# Editing a minibinder against an archaeal ASCH domain

An arginine, the only one in a site rich in lysines, lay near the first strand of the target, an ASCH domain-containing protein from Candidatus Bathyarchaeota archaeon.

Target sequence: MKTLVFSKEYKNKILSGKKTSTLRLKTLLKKGDLVNIIVGGEKIGVAKIIQVKKVTLKELSTSEVIKDGFKSKKQLLKALRKHYPSANLTEQTTLYLITFLLQ

Starting minibinder, 87 residues long: QSLYDRFSPRAQRLIDEAEAEAKRVKRRLGSNAKKPIEDIAERYLMRLIEEYKREIREAGGSSSRYASGKMFVPAEDLLVELVYPLL

In silico complex, binder last:
């Protein structure tokens, strides 16, 4: 079974359903995959991958930002830069928006 | 600074093992190597997670990059980057 890994700060958002997606620069995941959800090194459950959508940061909608667990695109970008400090993230940077459903 | 350089020496050895094993499997199985290589990446991700948990305990639960769990996402990213070209 494949795995999605998160920083421990997202545990409550994921368990409560406030965060149902994640942005990744590259992924091996596909729609229909079952994944272990590991948060802060702890397995908290299993999820099904509902969608893997290639997007740019410019194209992110307000709805997509909220489903990712953020109040604004500005907040999301701040968190994303913290997770990818060596990446040169721009509005044109392509990422994968991975939507998951806890089982 | 490269993503690899951010890992401890013990974690780097696990990453090196994963790359070597994935390359051997690709040479042996060619076009049939996809699932075996994905399984390698998964196994080594779980080993890296356990290594980070051990390193966090050894650091006394401090708020360092190891103690905060900041290396778990980089571990996933690096293993994906390592095996992606082999698929």
């Amino acid at each position: 079974m494949k795995t999605l890994v998160f920083s421990k700060e997202y545990k409550n958002k994921i368990l409560s359903g406030k965060k149902t997606s994640t942005l990744r620069l590259k992924t091996l995941l596909k729609k229909g995959d079952l994944v272990n959800i590991i948060v802060g090194g702890e397995k908290i459950g299993v999820a099904k991958i509902i969608q893997v959508k290639k997007v740019t940061l410019k194209e992110l909608s307000t709805s997509e930002v909220i489903k990712d667990g953020f109040k604004s695109k500005k907040q999301l970008l701040k968190a994303l830069r913290k997770h990818y400090p060596s990446a040169n993230l721009t509005e044109q940077t392509t990422l994968y928006l991975i939507t998951f459903l806890l089982q | 600074q490269s993503l690899y350089d951010r890992f401890s020496p013990r974690a780097q050895r696990l990453i090196d093992e994963a790359e070597a094993e994935a390359k051997r499997v690709k040479r042996r199985l060619g076009s049939n190597a996809k699932k075996p290589i994905e399984d390698i990446a998964e196994r080594y991700l779980m080993r890296l997670i356990e290594e980070y948990k051990r390193e966090i305990r050894e650091a006394g639960g401090s708020s360092s990059r190891y103690a905060s769990g900041k290396m778990f996402v980089p571990a996933e990213d690096l293993l994906v980057e390592l095996v992606y070209p082999l698929l």

All structures here were predicted, and every verdict on binding was computed from their interfaces rather than measured.

In the starting model, the binder's helix 2 lay against target K2, T3, V5 and I38. Its helix 3 reached the arginine, R24, along with the first strand and the loop from K26 to L28. Each step edited the template, meaning the best design so far, and edits were carried forward only where stated.

## The first strand and its neighbours

Step 1 changed M to Y at position 46 and K to T at 53, both in helix 2, and E to L at 76 in helix 3. M46 had grazed target T3 and I38, and K53 had hydrogen-bonded to the backbone of target G41. E76 had touched target L4 and V5, hydrogen-bonded to the V5 backbone and formed a salt bridge with R24. The predicted loss was large, leaving no reliable placement for the binder. Leucine could supply none of glutamate's polar bonds, a plausible cause, though the edits were not separated.

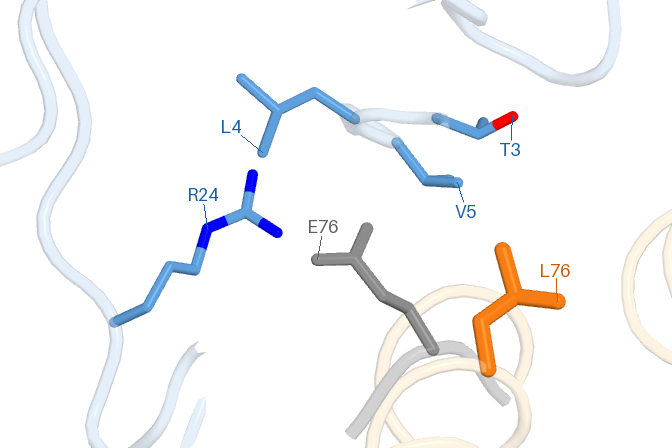
E to L at position 76, overlaid on the earlier pose, with the old side chain gray, the new one orange and target T3, L4, V5 and R24 blue. In every panel, a dashed line is a polar contact in that particular model; only those that persist from model to model count as bonds in the text.

Step 2 changed Q to R at position 12, in helix 1, where the glutamine had no lasting contact with the target. The modelled interaction got stronger, and R12 entered the template. The arginine made no lasting contact either, so the contacts did not explain the result.

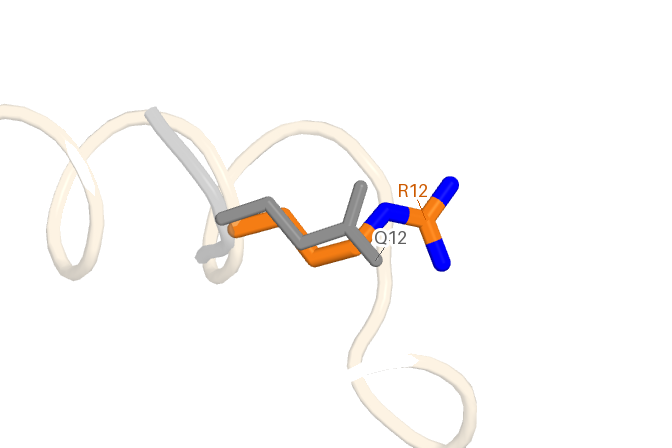
Q to R at position 12, with no target residue near enough to draw.

Step 3 changed E to H at position 42 and I to L at 49, both in helix 2. Binder E42 had rested against target M1 and K2 and hydrogen-bonded to the side chain and backbone of T3, while I49 had touched target I38 and G41. The pair was predicted to diminish binding sharply. No convincing complex emerged, perhaps because histidine could not reproduce the carboxylate's bonds, although the leucine may have contributed.

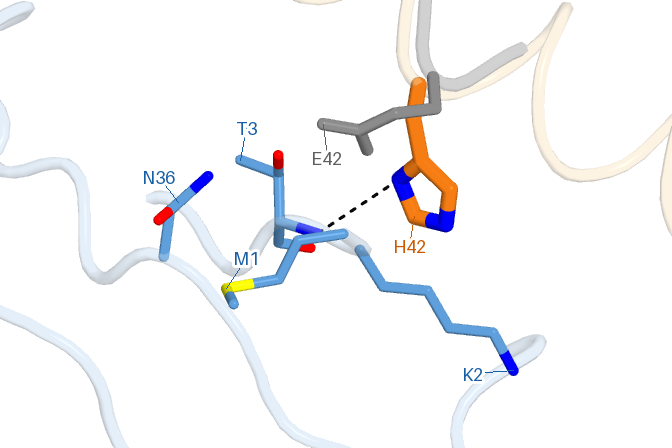
E to H at position 42, beside target M1, K2, T3 and N36.

Step 4 changed E to R at position 76, replacing the partner of target R24 and the V5 backbone. A large predicted loss followed, and the binder's position became uncertain. The reversal would have put positive charge beside R24 and removed an acceptor for the backbone hydrogen bond, either of which could have been costly.

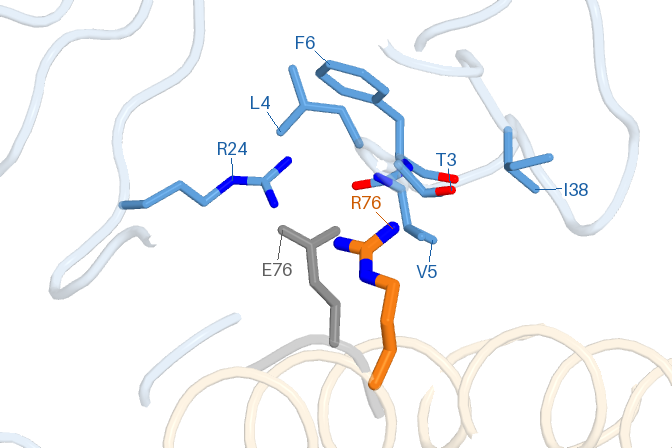
E to R at position 76, overlaid on the earlier pose near target L4, V5 and R24.

Step 5 changed E to D at position 38, in helix 2, where the glutamate had formed a salt bridge with target K2. The modelled interaction got much weaker, with no dependable arrangement of the chains. Aspartate kept the charge but was one carbon shorter, which suggested that reach mattered here.

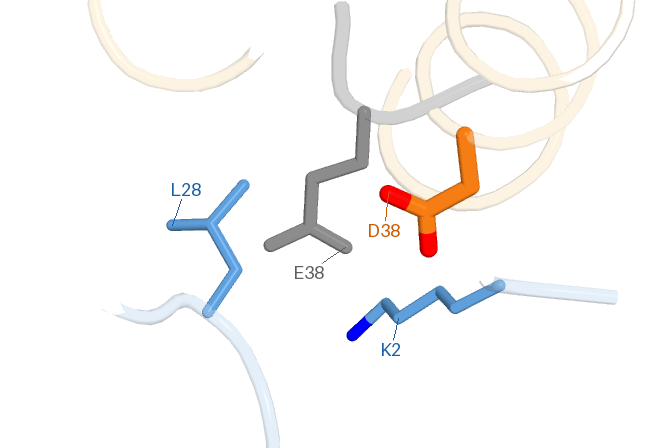
E to D at position 38, near target K2 and L28.

## Helix 3 and the surrounding loops

Step 6 changed L to I at position 45 in helix 2 and Y to F at 84 in helix 3. L45 had leaned on target T3 and V5, and binder Y84 on target K26. The result was a predicted loss. F84 still met K26, but I45 only brushed T3 and V5. Isoleucine's branching nearer the backbone may have loosened that fit, though neither edit was tested alone.

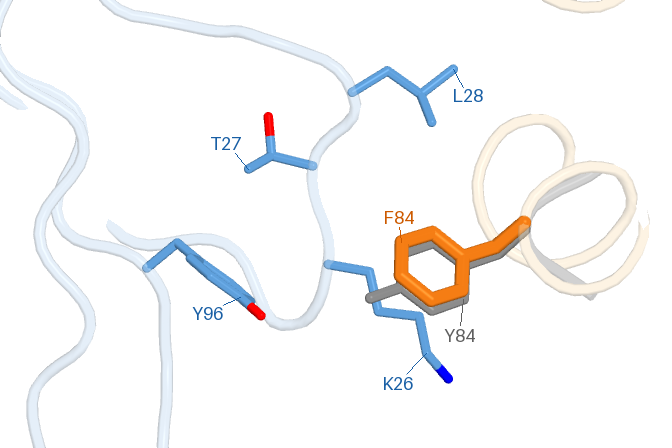
Y to F at position 84, with target K26, T27, L28 and Y96.

Step 7 changed P to F at position 74, in helix 3, where the proline had no regular partner on the target. This was predicted to boost binding greatly, and F74 joined the template. Its ring settled against target P85. Binder D77 gained a hydrogen bond to target H83, S68 a backbone bond to target K8, and M46 a contact with target T3, while E42 lost its bond to the T3 backbone and I49 left target G41. Aromatic rings fit well against prolines, and removing the binder's own proline may also have steadied the helix.

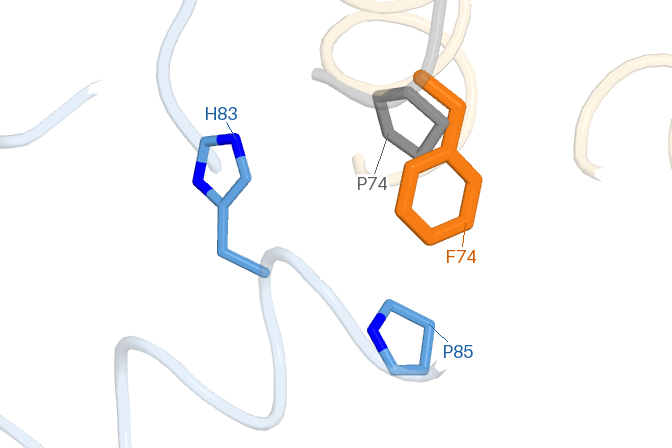
P to F at position 74, beside target H83 and P85.

Step 8 changed F to Q at position 72 and D to L at 77, in helix 3, and L to I at 87, at the chain's end. These residues had respectively covered target G40 and G41, hydrogen-bonded to H83 and touched L28. Predicted binding fell steeply, and the binder could not be placed with confidence. Losing a flat ring over the glycines, or the polar partner for H83, could have been responsible.

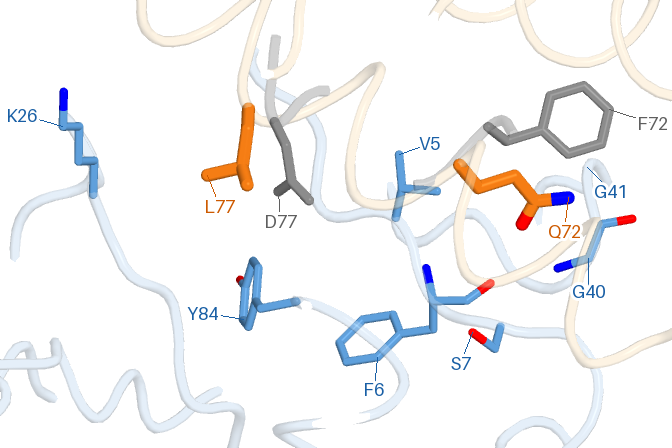
F to Q at position 72 and D to L at 77, with target residues including V5, G40, G41 and Y84.

## Helix 2 and the edges of the site

Step 9 changed E to I at position 42, whose glutamate had touched target K2 and hydrogen-bonded to T3. The modelled interaction became far weaker and had no trustworthy geometry. Isoleucine's side chain could not hydrogen-bond, and together with the earlier histidine this suggested a need for a well-placed carboxylate.

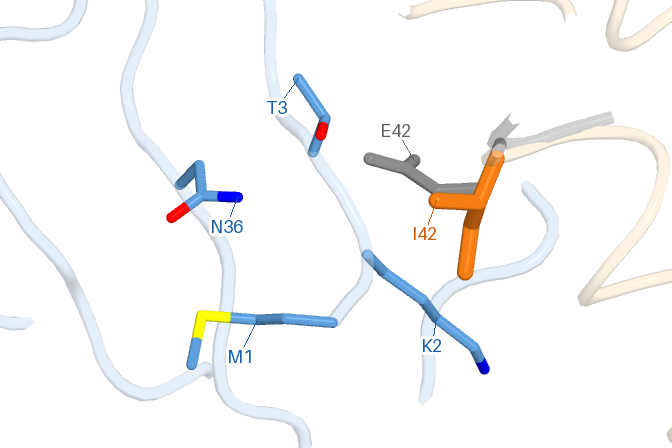
E to I at position 42, overlaid on the earlier pose near target M1, K2 and T3.

Step 10 changed E to R at position 38, V to I at 73 and F to A at 74. E38 had paired with target K2, V73 had nestled among target V5, F6 and H83, and F74 had covered target P85. Together they brought a large predicted loss, with no settled binding mode. Charge repulsion, crowding at 73 and the missing ring were all possible causes.

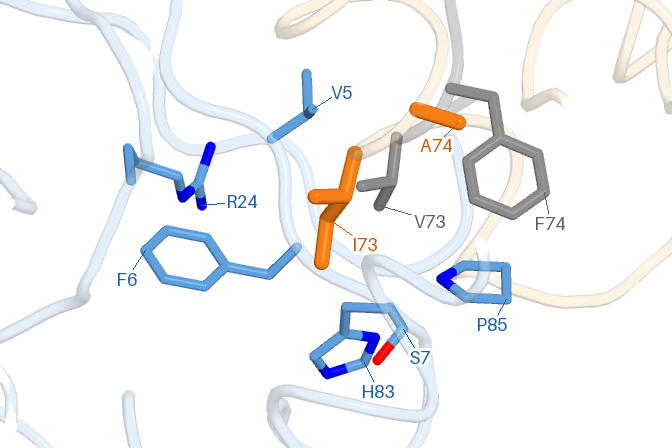
V to I at position 73 and F to A at 74, with target residues including V5, F6, H83 and P85.

Step 11 changed K to E at position 34 in helix 2 and V to F at 83 in helix 3. K34 had sat near the like charge of target K30, and V83 against target L28. There was a predicted gain, and both edits were kept. E34 formed a salt bridge with K30, whereas F83 only skimmed L28, and binder E42 recovered its bond to the target's T3 backbone. Turning repulsion into attraction was a plausible reason, although that edit was not isolated.

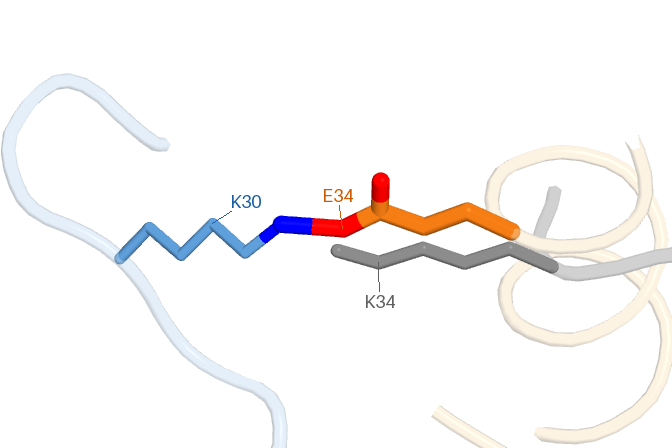
K to E at position 34, beside target K30.

Step 12 changed L to M at position 45, where leucine had rested on target T3. The modelled interaction weakened. Methionine still touched T3, but binder E42 exchanged its hydrogen bonds to T3 for bonding to the target's M1 backbone, and binder E76 bonded to T3 instead. The longer side chain seemed to have disturbed its polar neighbours.

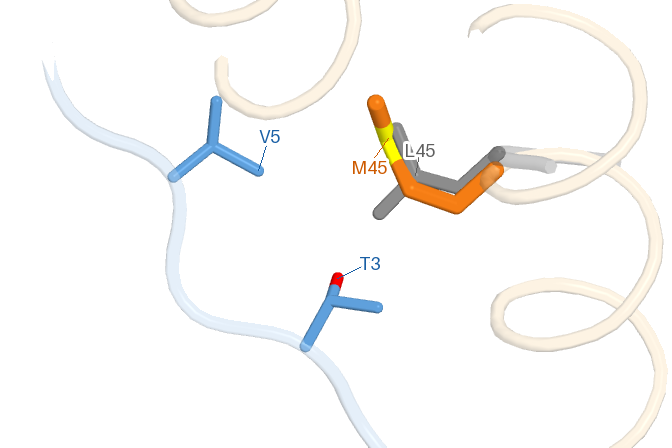
L to M at position 45, with target T3 and V5.

Step 13 changed E to Q at position 38, the salt-bridge partner of target K2, and V to A at 80, a helix 3 residue that had spanned target K26, T27 and L28. Binding was predicted to diminish greatly. Q38 hydrogen-bonded to K2 and the L28 backbone, A80 reached only K26, and binder F74 shifted from target P85 to H83. The missing charge, the reduced bulk or both probably contributed.

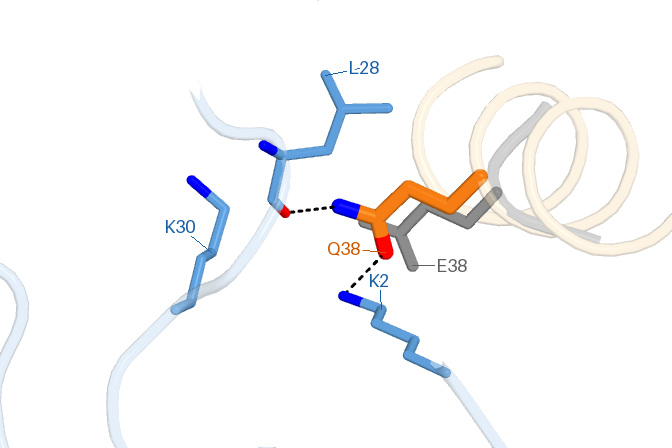
E to Q at position 38, near target K2, L28 and K30.

Step 14 changed F to M at position 74 and E to K at 81, both in helix 3. F74 had lain against target P85, and E81 had lightly touched target K26. A predicted loss resulted. Neither new residue stayed in contact with the target. Flexible methionine was probably a poor substitute for the ring, and K26 may have repelled the new lysine.

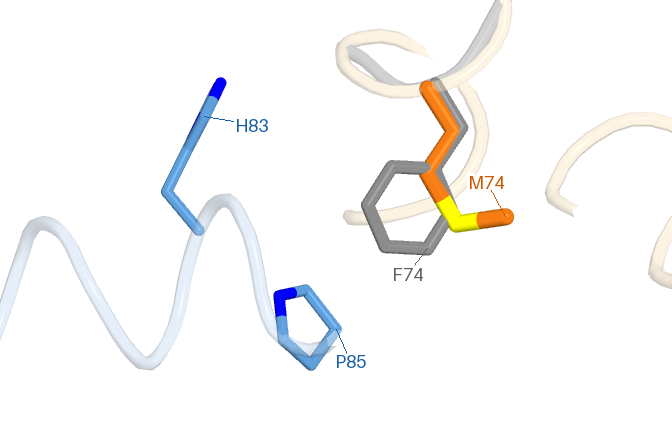
F to M at position 74, near target H83 and P85.

Step 15 changed A to G at position 41, in helix 2, where alanine had only grazed target L28. The modelled interaction got much weaker. That contact faded, and neighbouring binder E42 lost its hold on target K2 and T3, despite some new contacts elsewhere. Glycine, a poor helix former, may have loosened the turn that presented E42.

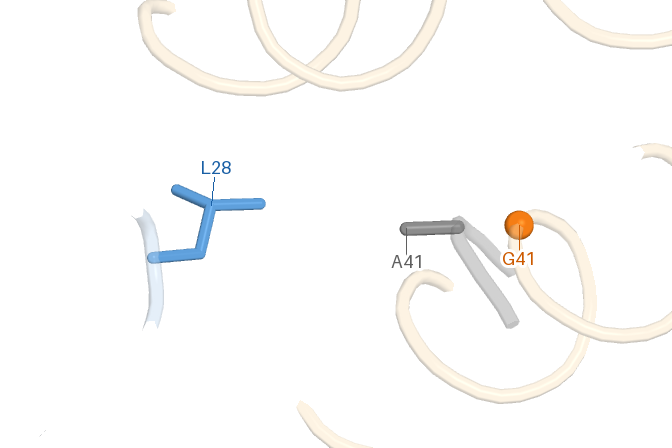
A to G at position 41, beside target L28.

## Along helix 3, from the glycine loop to L28

Step 16 changed M to E at position 46, F to L at 72 and E to K at 76. On the target, M46 had touched T3 and I38, F72 had covered G40 and G41, and E76 had engaged L4, V5 and R24. The predicted loss was severe, and no credible docking remained. Positive charge beside R24 echoed step 4, though the other edits could have added to the cost.

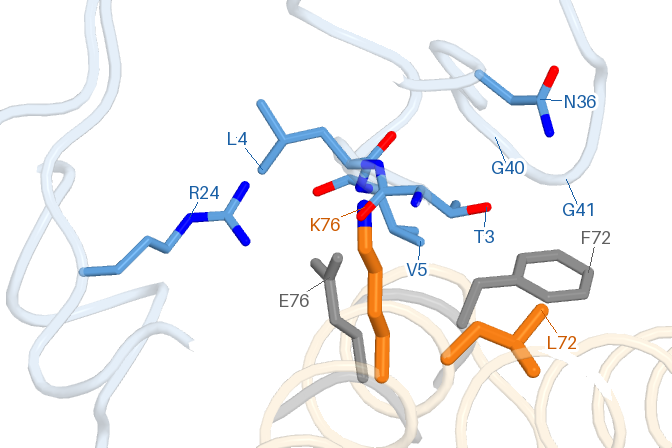
E to K at position 76 and F to L at 72, overlaid on the earlier pose near target V5, R24, G40 and G41.

Step 17 changed Y to R at position 4 in the opening loop, Y to I at 52 in helix 2, and Y to F at 84. Only binder Y84 had steadily engaged the target, touching K26, L28 and Y96 and hydrogen-bonding to Y96. The modelled interaction strengthened, and the template took all three edits. F84 lay along target K26, T27 and L28, and binder K53 gained a salt bridge with target E42. Since F84 had also appeared in step 6's predicted loss, credit could not be assigned to it; the other edits may have acted indirectly.

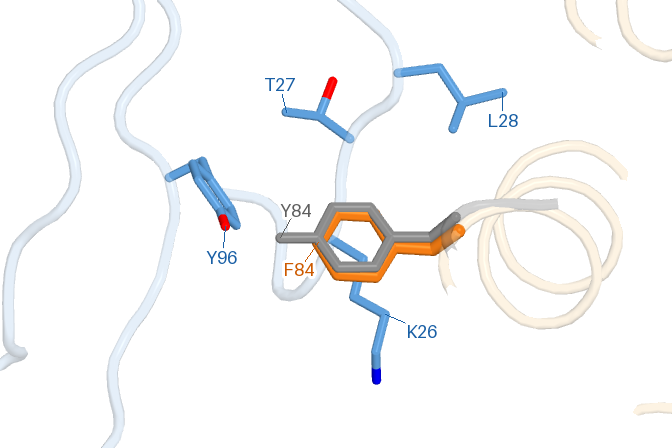
Y to F at position 84, beside target K26, T27, L28 and Y96.

Step 18 changed F to P at position 84, replacing the ring along target K26 to L28. This was predicted to diminish binding drastically, leaving the complex poorly defined. Proline, which lacks a backbone hydrogen-bond donor, probably distorted the end of helix 3.

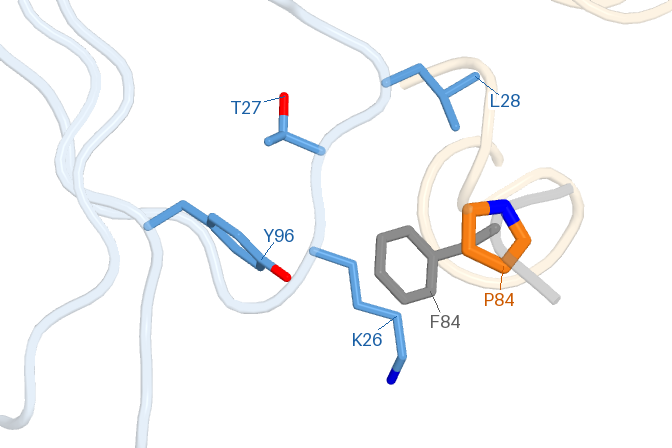
F to P at position 84, overlaid on the earlier pose near target K26, T27, L28 and Y96.

Step 19 changed K to R at position 53, E to D at 76 and F to E at 84. K53 had paired with target E42, E76 had engaged target L4, V5 and R24, and F84 had spanned target K26 to L28. Predicted binding was essentially unchanged, so the template stood. R53 hydrogen-bonded to the target's G41 backbone, D76 kept the bonds to V5 and R24, and E84 touched L28. A shorter acid at 76 and the loss of the ring at 84 both seemed tolerable, although opposing effects could have cancelled.

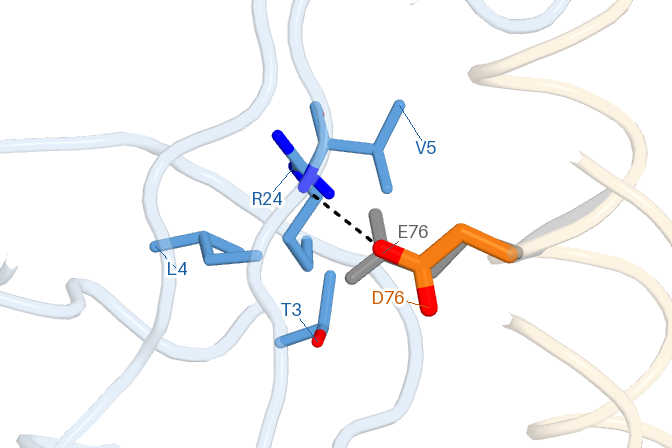
E to D at position 76, with target T3, L4, V5 and R24.

## The whole interface

The best design came from step 17 and showed a large predicted gain over the start. It carried R4, R12, E34, I52, F74, F83 and F84.

Final sequence: QSLRDRFSPRARRLIDEAEAEAKRVKRRLGSNAEKPIEDIAERYLMRLIEEIKREIREAGGSSSRYASGKMFVFAEDLLVELFFPLL

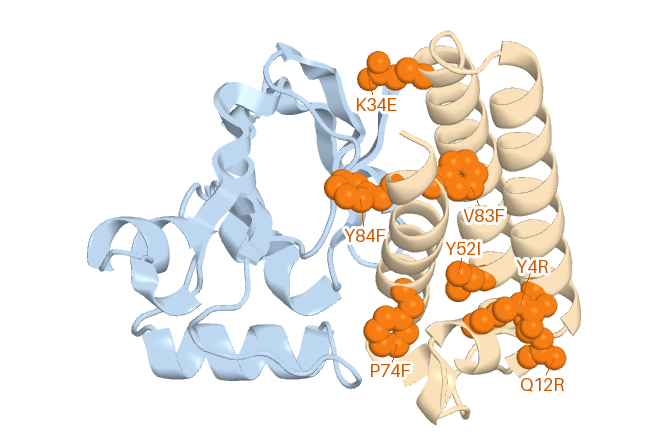
The final complex, with the target pale blue, the binder pale orange and side chains that differ from the start as orange spheres.

The predictions favored acidic binder residues facing the target's positive charges and first strand: glutamate at 34 for K30, at 38 for K2 and at 42 for T3, and glutamate or possibly aspartate at 76 for R24 and the V5 backbone. Around these they favored close nonpolar fits, most clearly phenylalanine at 74 against target P85 and leucine at 45 against target T3. Binder F72, V73 and V80 covered the target's glycine loop, first strand and K26 to L28 loop respectively, though they were edited only in combinations.

The changes to avoid, by the same predictions, were a positive charge at 76, a shorter acid at 38, a nonpolar residue at 42, and the helix-disrupting choices of glycine at 41 and proline at 84.